Computed effects of sequential edits in a nanobody against an Anneissia japonica repressor protein

The target is the 52 kDa repressor of the inhibitor of the protein kinase-like, from Anneissia japonica; the sequence shown may be one domain of it.

Target sequence: MPLYCEAVGCTNNSRMKNKPRFFRFPNNNAVLRQKWIAACRRKNADGSKWNPTGRNVYLCTKHFITGKAMKRLVEQDHPDSVPSIFKFNPTNEEMNRQKITRYNSAKEREQTKVKQTKGKRLAVRENRKKKQQQKLG

Starting nanobody, numbered sequentially like the target: QVQLQESGGGLVQPGGSLRLSCAASGSTSSILEMGWYRQVPGKERELVATILSNGEAFFADSARGRFTISRGNAKNTVYLQMNNLKPEDTAVYYCWSRGFSPGSPATWGQGTQVTVSS

Backbone model:
């Protein structure tokens, strides 16, 4: 069955010649799924909140800054964990790139903290060994 | 099923204006959005403007400020008012629509030619 992008104004589908990638709405993370639904800003014909319940609802690559949906729990802070590029939003490519840069910098700082904590633990362990060796004398 | 019929294309000088019309028939209560794409030969279709059933309108950057989109009586006809036309606006303009149901394919009209040349 062909895949169709659900975003307003987007006619991308999986049968087109230069087809983009498609990403399913999260089925196993209800909180994230609701964020995707809210981001689409769609309503039903009667004006009620759009809440698609099927498992096969998709958005294409064009609605994500990097072109990839970041749906893993460890990626919750990534700007592409929720789609953000839509015709009803002002597009600012530089601001979007800075969001990705800030995310990557924060992840690098987190990894540096982990390495520094390990270094401090190793230094403390080495000092304990030196003190124990001095006592054995 | 929804059927779409465009009209209003033609030849116009740079700086001129045209008004495109698109009439929808069939299952029109199921329409979430209607709008316009355009296509230059050898290139993919590109969005020009779309209007939702609630009246909200959205535009490609190339159209913003020069084009307006509106719905007529009974909300089954959509109009694209194109002002300050430029040669790069020359294309076949296709009306399209999409329904409320997830996974619904776009429906397309047959197209109307817009030519902007001196």

All structures here are computed models, and whether an edit helps or hurts binding is likewise a computed prediction that no experiment has checked.

Round 1 takes the starting design as the baseline and makes two edits in CDR3, Arg98→Ile and Ala106→Pro. The side chain of Arg98 hydrogen-bonds to the target's backbone at Cys5, Glu6, Ala7 and Cys10 and lies against Glu6, though it also sits near the like-charged Arg42 of the target. Ala106 makes only slight contact with the target's Thr11. With both edits in place, predicted binding is much weaker, and the baseline stays as it is. The model no longer places the binder dependably, so no new contacts can be read. A likely factor is that Ile, being nonpolar, cannot replace the hydrogen bonds of Arg98, but the share due to Pro106 is unknown.

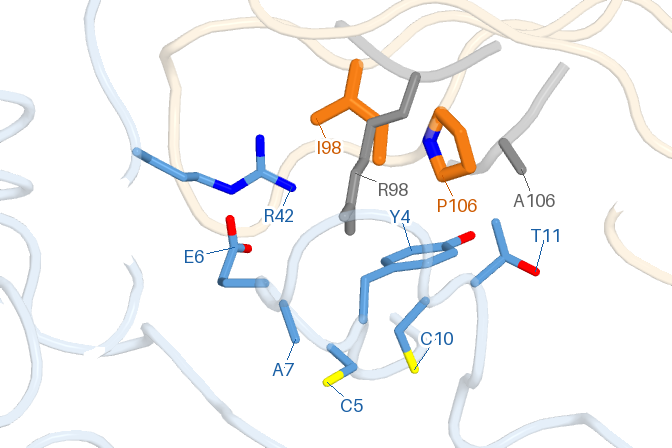
Close-up of Arg98→Ile and Ala106→Pro, with the old side chains in gray, the new ones in orange and target residues, including Tyr4, Glu6, Cys10 and Arg42, in blue. Dashes in these pictures mark polar contacts in a single prediction; the text goes by what most predictions agree on, which may be fewer bonds.

Round 2 pairs Leu32→Ile in CDR1 with Thr50→Ile in CDR2. Leu32 rests on the target's Arg42, while Thr50 grazes Val8 and Gly9. The modelled interaction gets weaker, and neither edit is kept. Ile32 now sits against Ala45 instead of Arg42, and Ile50 makes fuller contact with Val8 and Gly9. Elsewhere, the binder's Tyr37 loses its hydrogen bonds to Thr11, and Phe58 loses its contact with Val8. That reduced hydrophobic contact at Phe58 may contribute, but the two edits cannot be separated.

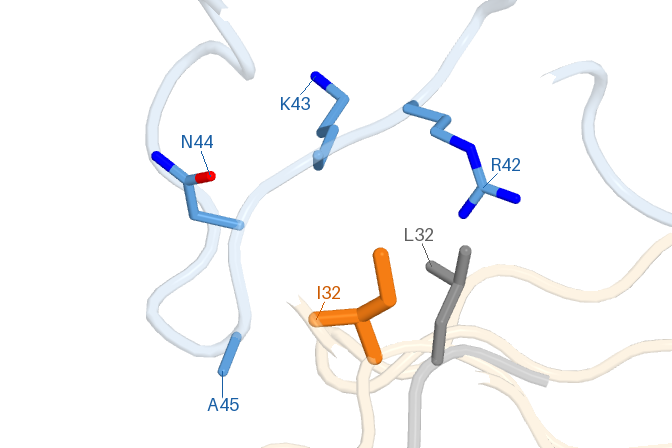
Close-up of Leu32→Ile, with the target's Arg42, Lys43, Asn44 and Ala45.

Round 3 tests Leu52→Phe in CDR2 together with Ser104→Asn in CDR3. Leu52 packs against the target's Val8, and Ser104 lightly touches Tyr4. Predicted binding is weaker, so the baseline is unchanged. Phe52 reaches both Val8 and Arg42, Asn104 has no lasting contact, and the whole binder shifts on the target. Phe58 picks up Arg41, but Tyr37 loses its packing and hydrogen bonds at Thr11. The larger Phe ring may be what displaces the binder, although Asn104 could also play a part.

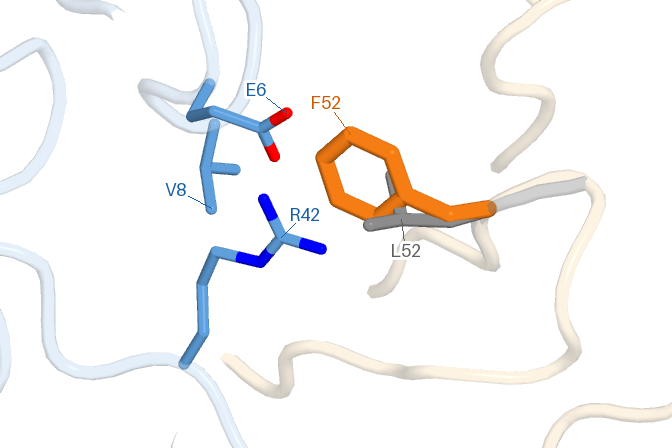
Close-up of Leu52→Phe, with the old binder laid onto the new pose and the target's Glu6, Val8 and Arg42 drawn.

Round 4 changes Glu33→Leu in CDR1 and Phe100→Ile in CDR3. Glu33 packs on the target's Val8, and its side chain hydrogen-bonds to the backbone of Gly9. Phe100 covers Asn44 and Ala45, while its own backbone hydrogen-bonds to Arg42. The outcome is a large loss: predicted binding is much weaker, and both edits are dropped. The model gives no trustworthy pose from which to read new contacts. Leu33 has no polar group with which to keep the bond to Gly9, which probably hurts, but the effect of Ile100 cannot be told apart from it.

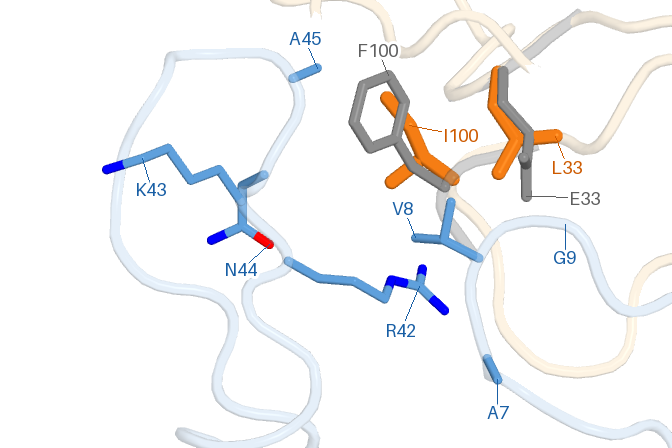
Close-up of Glu33→Leu and Phe100→Ile, with the variant laid onto the earlier design's pose and target residues including Val8, Gly9, Arg42, Asn44 and Ala45.

Round 5 combines Phe58→Trp in CDR2 with Pro105→Ser in CDR3. Phe58 lies against the target's Val8, Lys87 and Phe88, and Pro105 packs on Tyr4. The modelled interaction gets much weaker, and the baseline carries on without either edit. Here too the predicted placement is unreliable, so the contacts of Trp58 and Ser105 are unknown. Trp is bulkier than Phe and may not fit the same space, but Ser105 is an equally open suspect.

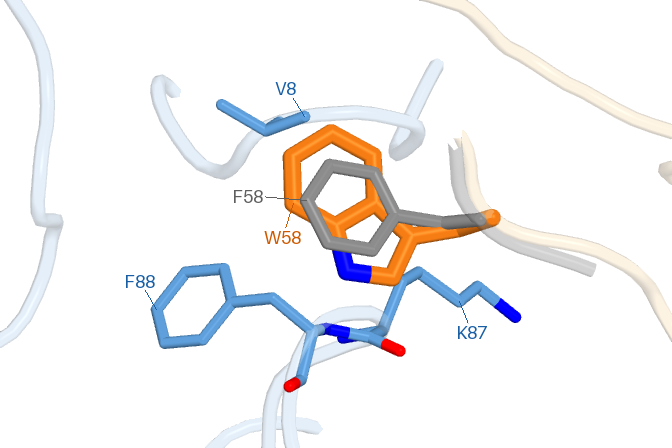
Close-up of Phe58→Trp, with the target's Val8, Lys87 and Phe88.

Round 6 brings two CDR3 edits, Trp96→Asn and Pro105→Phe. Trp96 packs on the target's Gly9 and Thr11, and Pro105 on Tyr4. Predicted binding is much weaker, and the baseline stands. Once more the pose is too uncertain to show what the new residues touch. Asn is small and polar and cannot offer the broad aromatic surface of Trp, a plausible reason for the loss, though Phe105 may share in it.

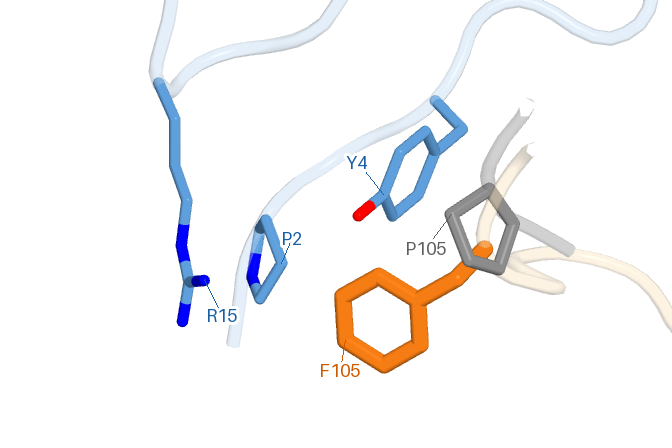
Close-up of Pro105→Phe, with the target's Pro2, Tyr4 and Arg15.

Round 7 makes the edits Arg98→Glu and Gly103→Ala, again in CDR3. Arg98 has the backbone hydrogen bonds and the contact with Glu6 described in round 1, and the backbone of Gly103 hydrogen-bonds to the target's Glu6. The result is a much weaker modelled interaction, and the baseline does not change. No dependable pose emerges. Glu98 would place a negative charge beside the target's own Glu6, which probably works against it; whether Ala103 adds to the damage cannot be judged.

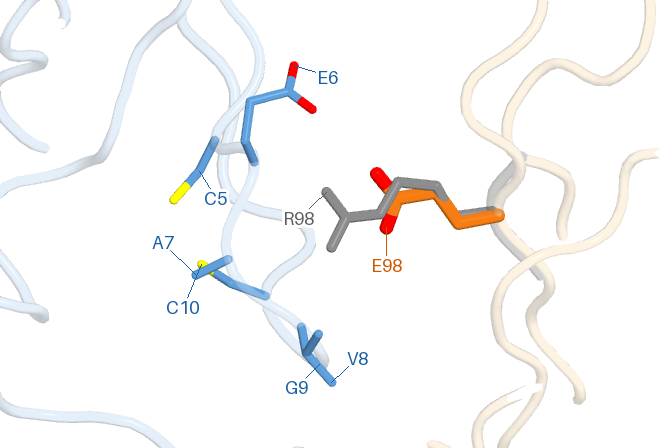
Close-up of Arg98→Glu, with the variant laid onto the earlier design's pose and target residues from Cys5 to Cys10.

Round 8 joins Asn54→Asp in CDR2 to Ser101→Gly in CDR3. Neither old residue has a lasting contact with the target. Predicted binding is stronger, and both edits enter the baseline. Asp54 forms a salt bridge with the target's Lys43, and nearby Glu56 gains salt bridges with Arg41 and Lys43. Leu52 also packs on Lys43, while Gly101 just meets Arg42. Adding a negative charge opposite this basic stretch is the likely source of the gain, although Gly101 was never tested apart from it.

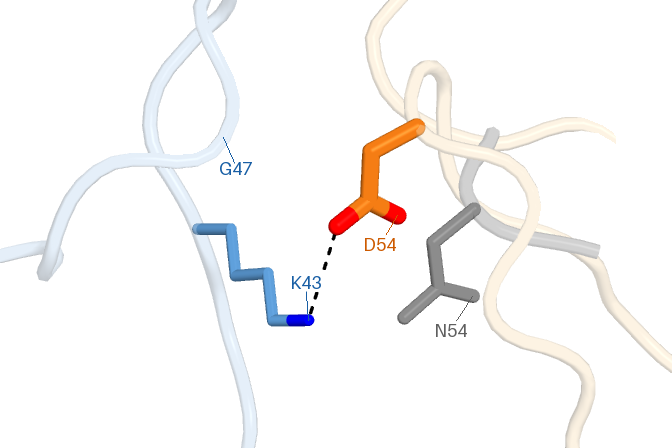
Close-up of Asn54→Asp, with the target's Lys43 and Gly47.

Round 9 edits Ser30→Ile in CDR1 and Phe59→Tyr in CDR2. Ser30 makes no steady contact, and Phe59 only brushes the target's Lys87 and Phe88. The modelled interaction gets stronger, and both edits are carried forward. Yet Ile30 still touches nothing on the target, and Tyr59 has the same slight contacts as Phe59. Asp61 even loses a hydrogen bond to the backbone of Thr91, and Phe100 its packing on Asn44. The contacts do not explain this gain.

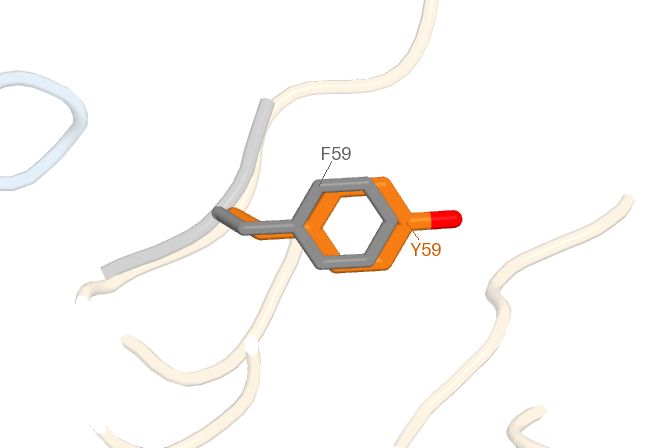
Close-up of Phe59→Tyr, where no target residue is close enough to be drawn.

Round 10 makes one edit, Leu32→Glu in CDR1. In the baseline, Leu32 packs on the target's Arg42. Predicted binding is stronger, and Glu32 joins the baseline. Its own contact is modest, a light touch on Lys43. Around it, Arg98 now packs on Arg42, the backbone of Gly99 hydrogen-bonds to Arg42, and Phe100 regains Asn44. In exchange, Ser53 loses a hydrogen bond to the backbone of Ala45, and Asp54 its packing on Gly47. A negative charge near Arg42 and Lys43 probably suits this site better than a nonpolar side chain.

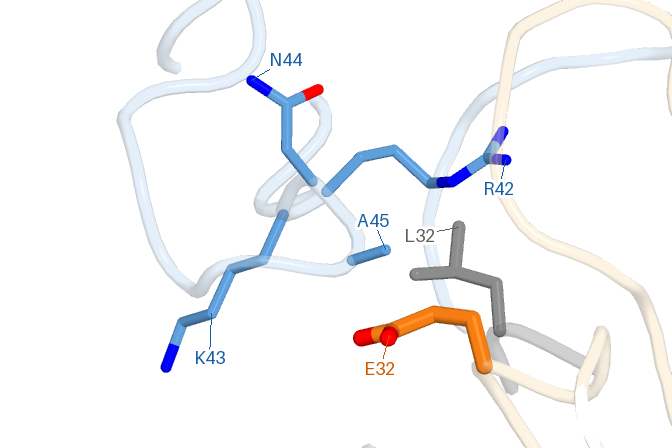
Close-up of Leu32→Glu, with the target's Arg42, Lys43, Asn44 and Ala45.

Round 11 tries Glu33→Gln in CDR1 with Phe58→His in CDR2. Glu33 still packs on Val8 and bonds to the backbone of Gly9, and Phe58 now covers the target's Val8, Arg41 and Phe88. The modelled interaction gets weaker, and the baseline is retained. Gln33 keeps both contacts of Glu33, whereas His58 keeps only Phe88. Arg98 gains a salt bridge with Glu6 but loses its bond to the backbone of Ala7, and Glu56 loses its salt bridge with Arg41. His is more polar than Phe and covers less of this partly greasy patch, a probable part of the loss.

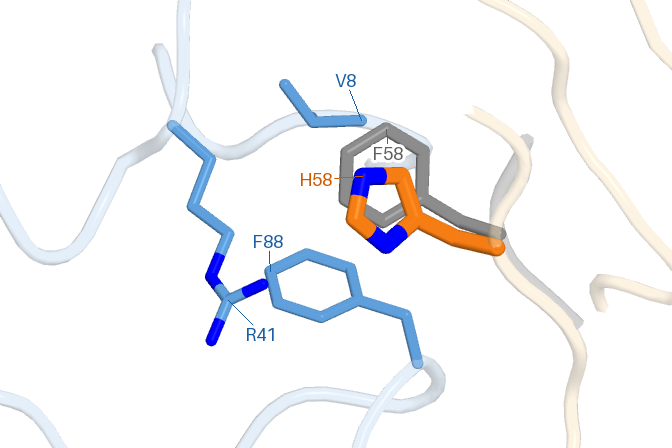
Close-up of Phe58→His, with the target's Val8, Arg41 and Phe88.

Round 12 is a single edit, Pro105→Ile in CDR3. In the current baseline, Pro105 makes only marginal contact with the target's Tyr4. Predicted binding is essentially unchanged, and Pro105 stays. Ile105 touches Tyr4 just as lightly, so one nonpolar side chain seems to stand in for another at little cost.

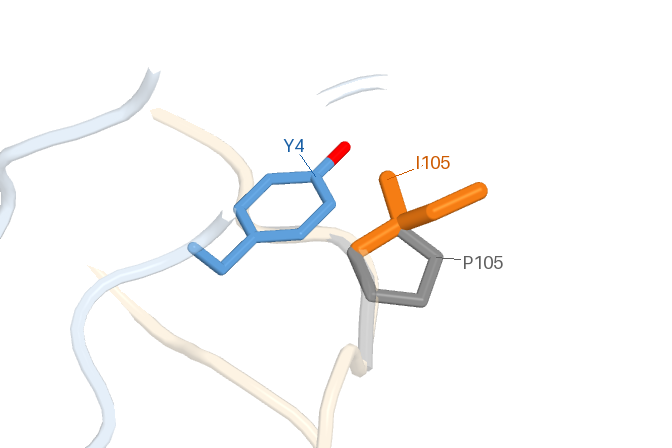
Close-up of Pro105→Ile, with the target's Tyr4.

Round 13 places two edits side by side in CDR2, Phe58→Leu and Tyr59→Arg. Phe58 packs on Val8, Arg41 and Phe88 of the target, and Tyr59 skims Lys87 and Phe88. Predicted binding is weaker, and the baseline keeps Phe58 and Tyr59. Leu58 holds on to Phe88 alone, and Arg59 touches the same two residues as lightly as Tyr59 did. Tyr37 gains hydrogen bonds to Thr11, but Arg98 and Gly99 lose their contacts with Arg42. Leu lacks the aromatic ring of Phe and covers less, which may explain part of the result; the role of Arg59 remains open.

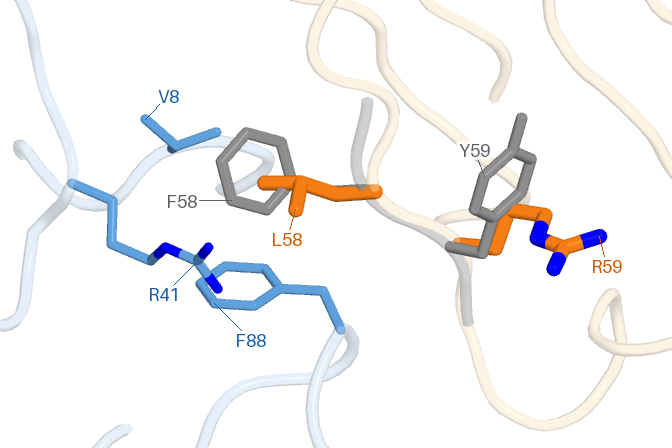
Close-up of Phe58→Leu and Tyr59→Arg, with the target's Val8, Arg41 and Phe88.

Round 14 sets Asp54→Gly in CDR2 beside Phe100→Leu in CDR3. Asp54 packs on and forms a salt bridge with the target's Lys43, and Phe100 packs on Asn44 and Ala45. The modelled interaction gets much weaker, and neither edit is adopted. Gly54 merely grazes Asn44 and Ala45, and Leu100 has no stable contact. The salt bridge from Glu56 to Arg41 disappears as well, as does Leu52's packing on Lys43. Gly carries no charge to pair with Lys43, a likely cause, but the loss of the Phe100 ring may matter as much.

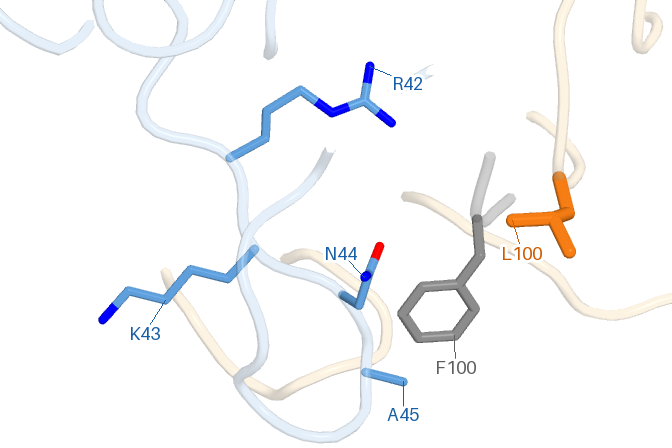
Close-up of Phe100→Leu, with the target's Arg42, Lys43, Asn44 and Ala45.

Round 15 returns to CDR3 with Pro105→Leu alone. The old residue has the same faint contact with the target's Tyr4 as in round 12. Predicted binding stays about level, and the baseline is not altered. Leu105 has no steady contact at all, which suggests that the touch on Tyr4 contributes little in this baseline.

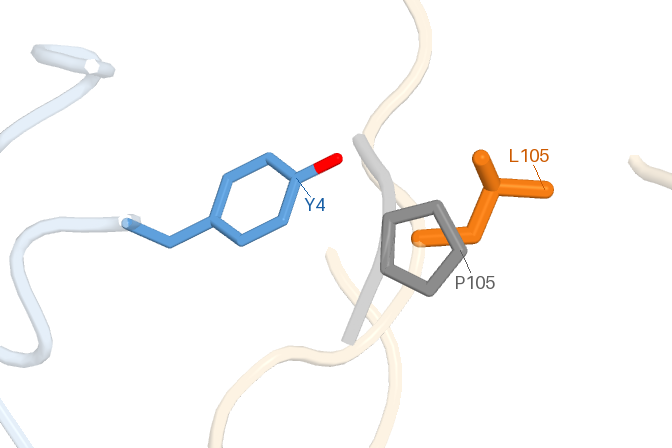
Close-up of Pro105→Leu, with the target's Tyr4.

Round 16 edits two neighbors in CDR3, Gly103→Arg and Ser104→Gly. The backbone of Gly103 hydrogen-bonds to the target's Glu6, and Ser104 lightly meets Tyr4. Predicted binding is weaker, and both edits are set aside. This happens even though Arg103 keeps the backbone bond, adds a side-chain bond to the backbone of Glu6, and packs on Tyr4, Glu6 and Arg42. Arg98, however, loses its packing on Arg42. The extra positive charge close to Arg42 is a plausible cost, though Gly104 may also contribute.

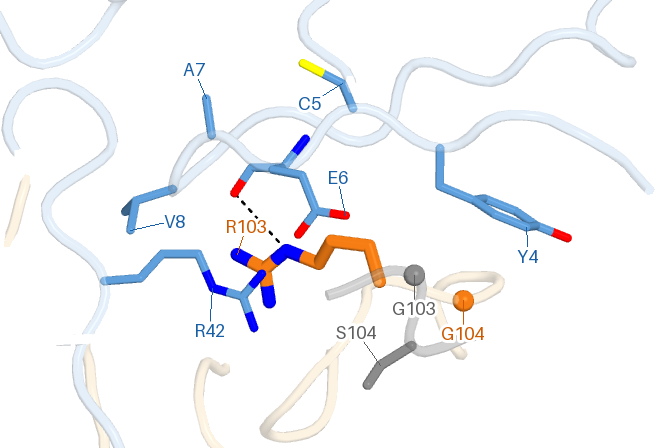
Close-up of Gly103→Arg and Ser104→Gly, with target residues including Tyr4, Glu6, Val8 and Arg42.

The best design is therefore the baseline set in round 10, which carries Ser30→Ile, Leu32→Glu, Asn54→Asp, Phe59→Tyr and Ser101→Gly. Its predicted binding is much stronger than that of the starting design.

Final nanobody sequence: QVQLQESGGGLVQPGGSLRLSCAASGSTSIIEEMGWYRQVPGKERELVATILSDGEAFYADSARGRFTISRGNAKNTVYLQMNNLKPEDTAVYYCWSRGFGPGSPATWGQGTQVTVSS

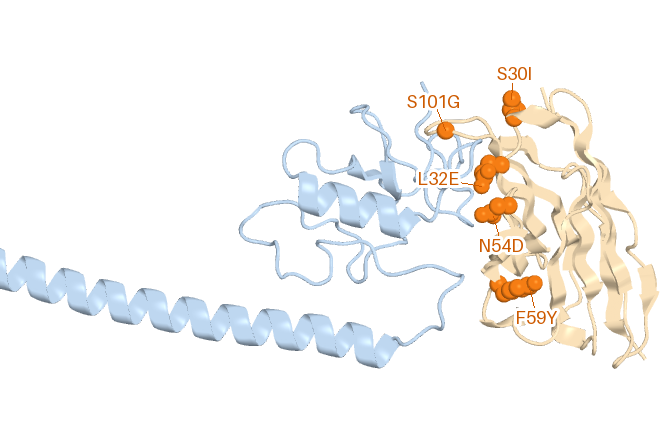
The whole final complex, with the target in pale blue, the binder in pale orange and the side chains that differ from the start as orange spheres.

Taken together, the predictions favor a binder that sets negative charge against the target's basic stretch, Arg41 to Lys43. Asp54 and Glu56 form salt bridges there, and Glu32 beside them is the one helpful edit tested alone. Position 58 favors Phe, which packs on Val8, Arg41 and Phe88; Trp, His and Leu all coincide with weaker predictions, each alongside a second edit. Position 96 appears to want a broad aromatic such as Trp against Thr11, and position 100 a Phe over Asn44 and Ala45, though their replacements were also tested only in pairs. Position 98 seems to need the hydrogen bonds that Arg makes to the target's backbone, since both Ile and Glu accompany large losses. At position 33, a polar side chain that can bond to the backbone of Gly9 looks preferable to a nonpolar one. Gly103 is best left alone on present evidence, as is Leu52, while position 105 accepts Pro, Ile or Leu about equally. What to avoid is extra positive charge near Arg42, negative charge beside Glu6, and the loss of aromatic cover at positions 58, 96 and 100. More contacts do not guarantee a better prediction, as Arg103 shows, and the gain from Ile30 and Tyr59 remains unexplained.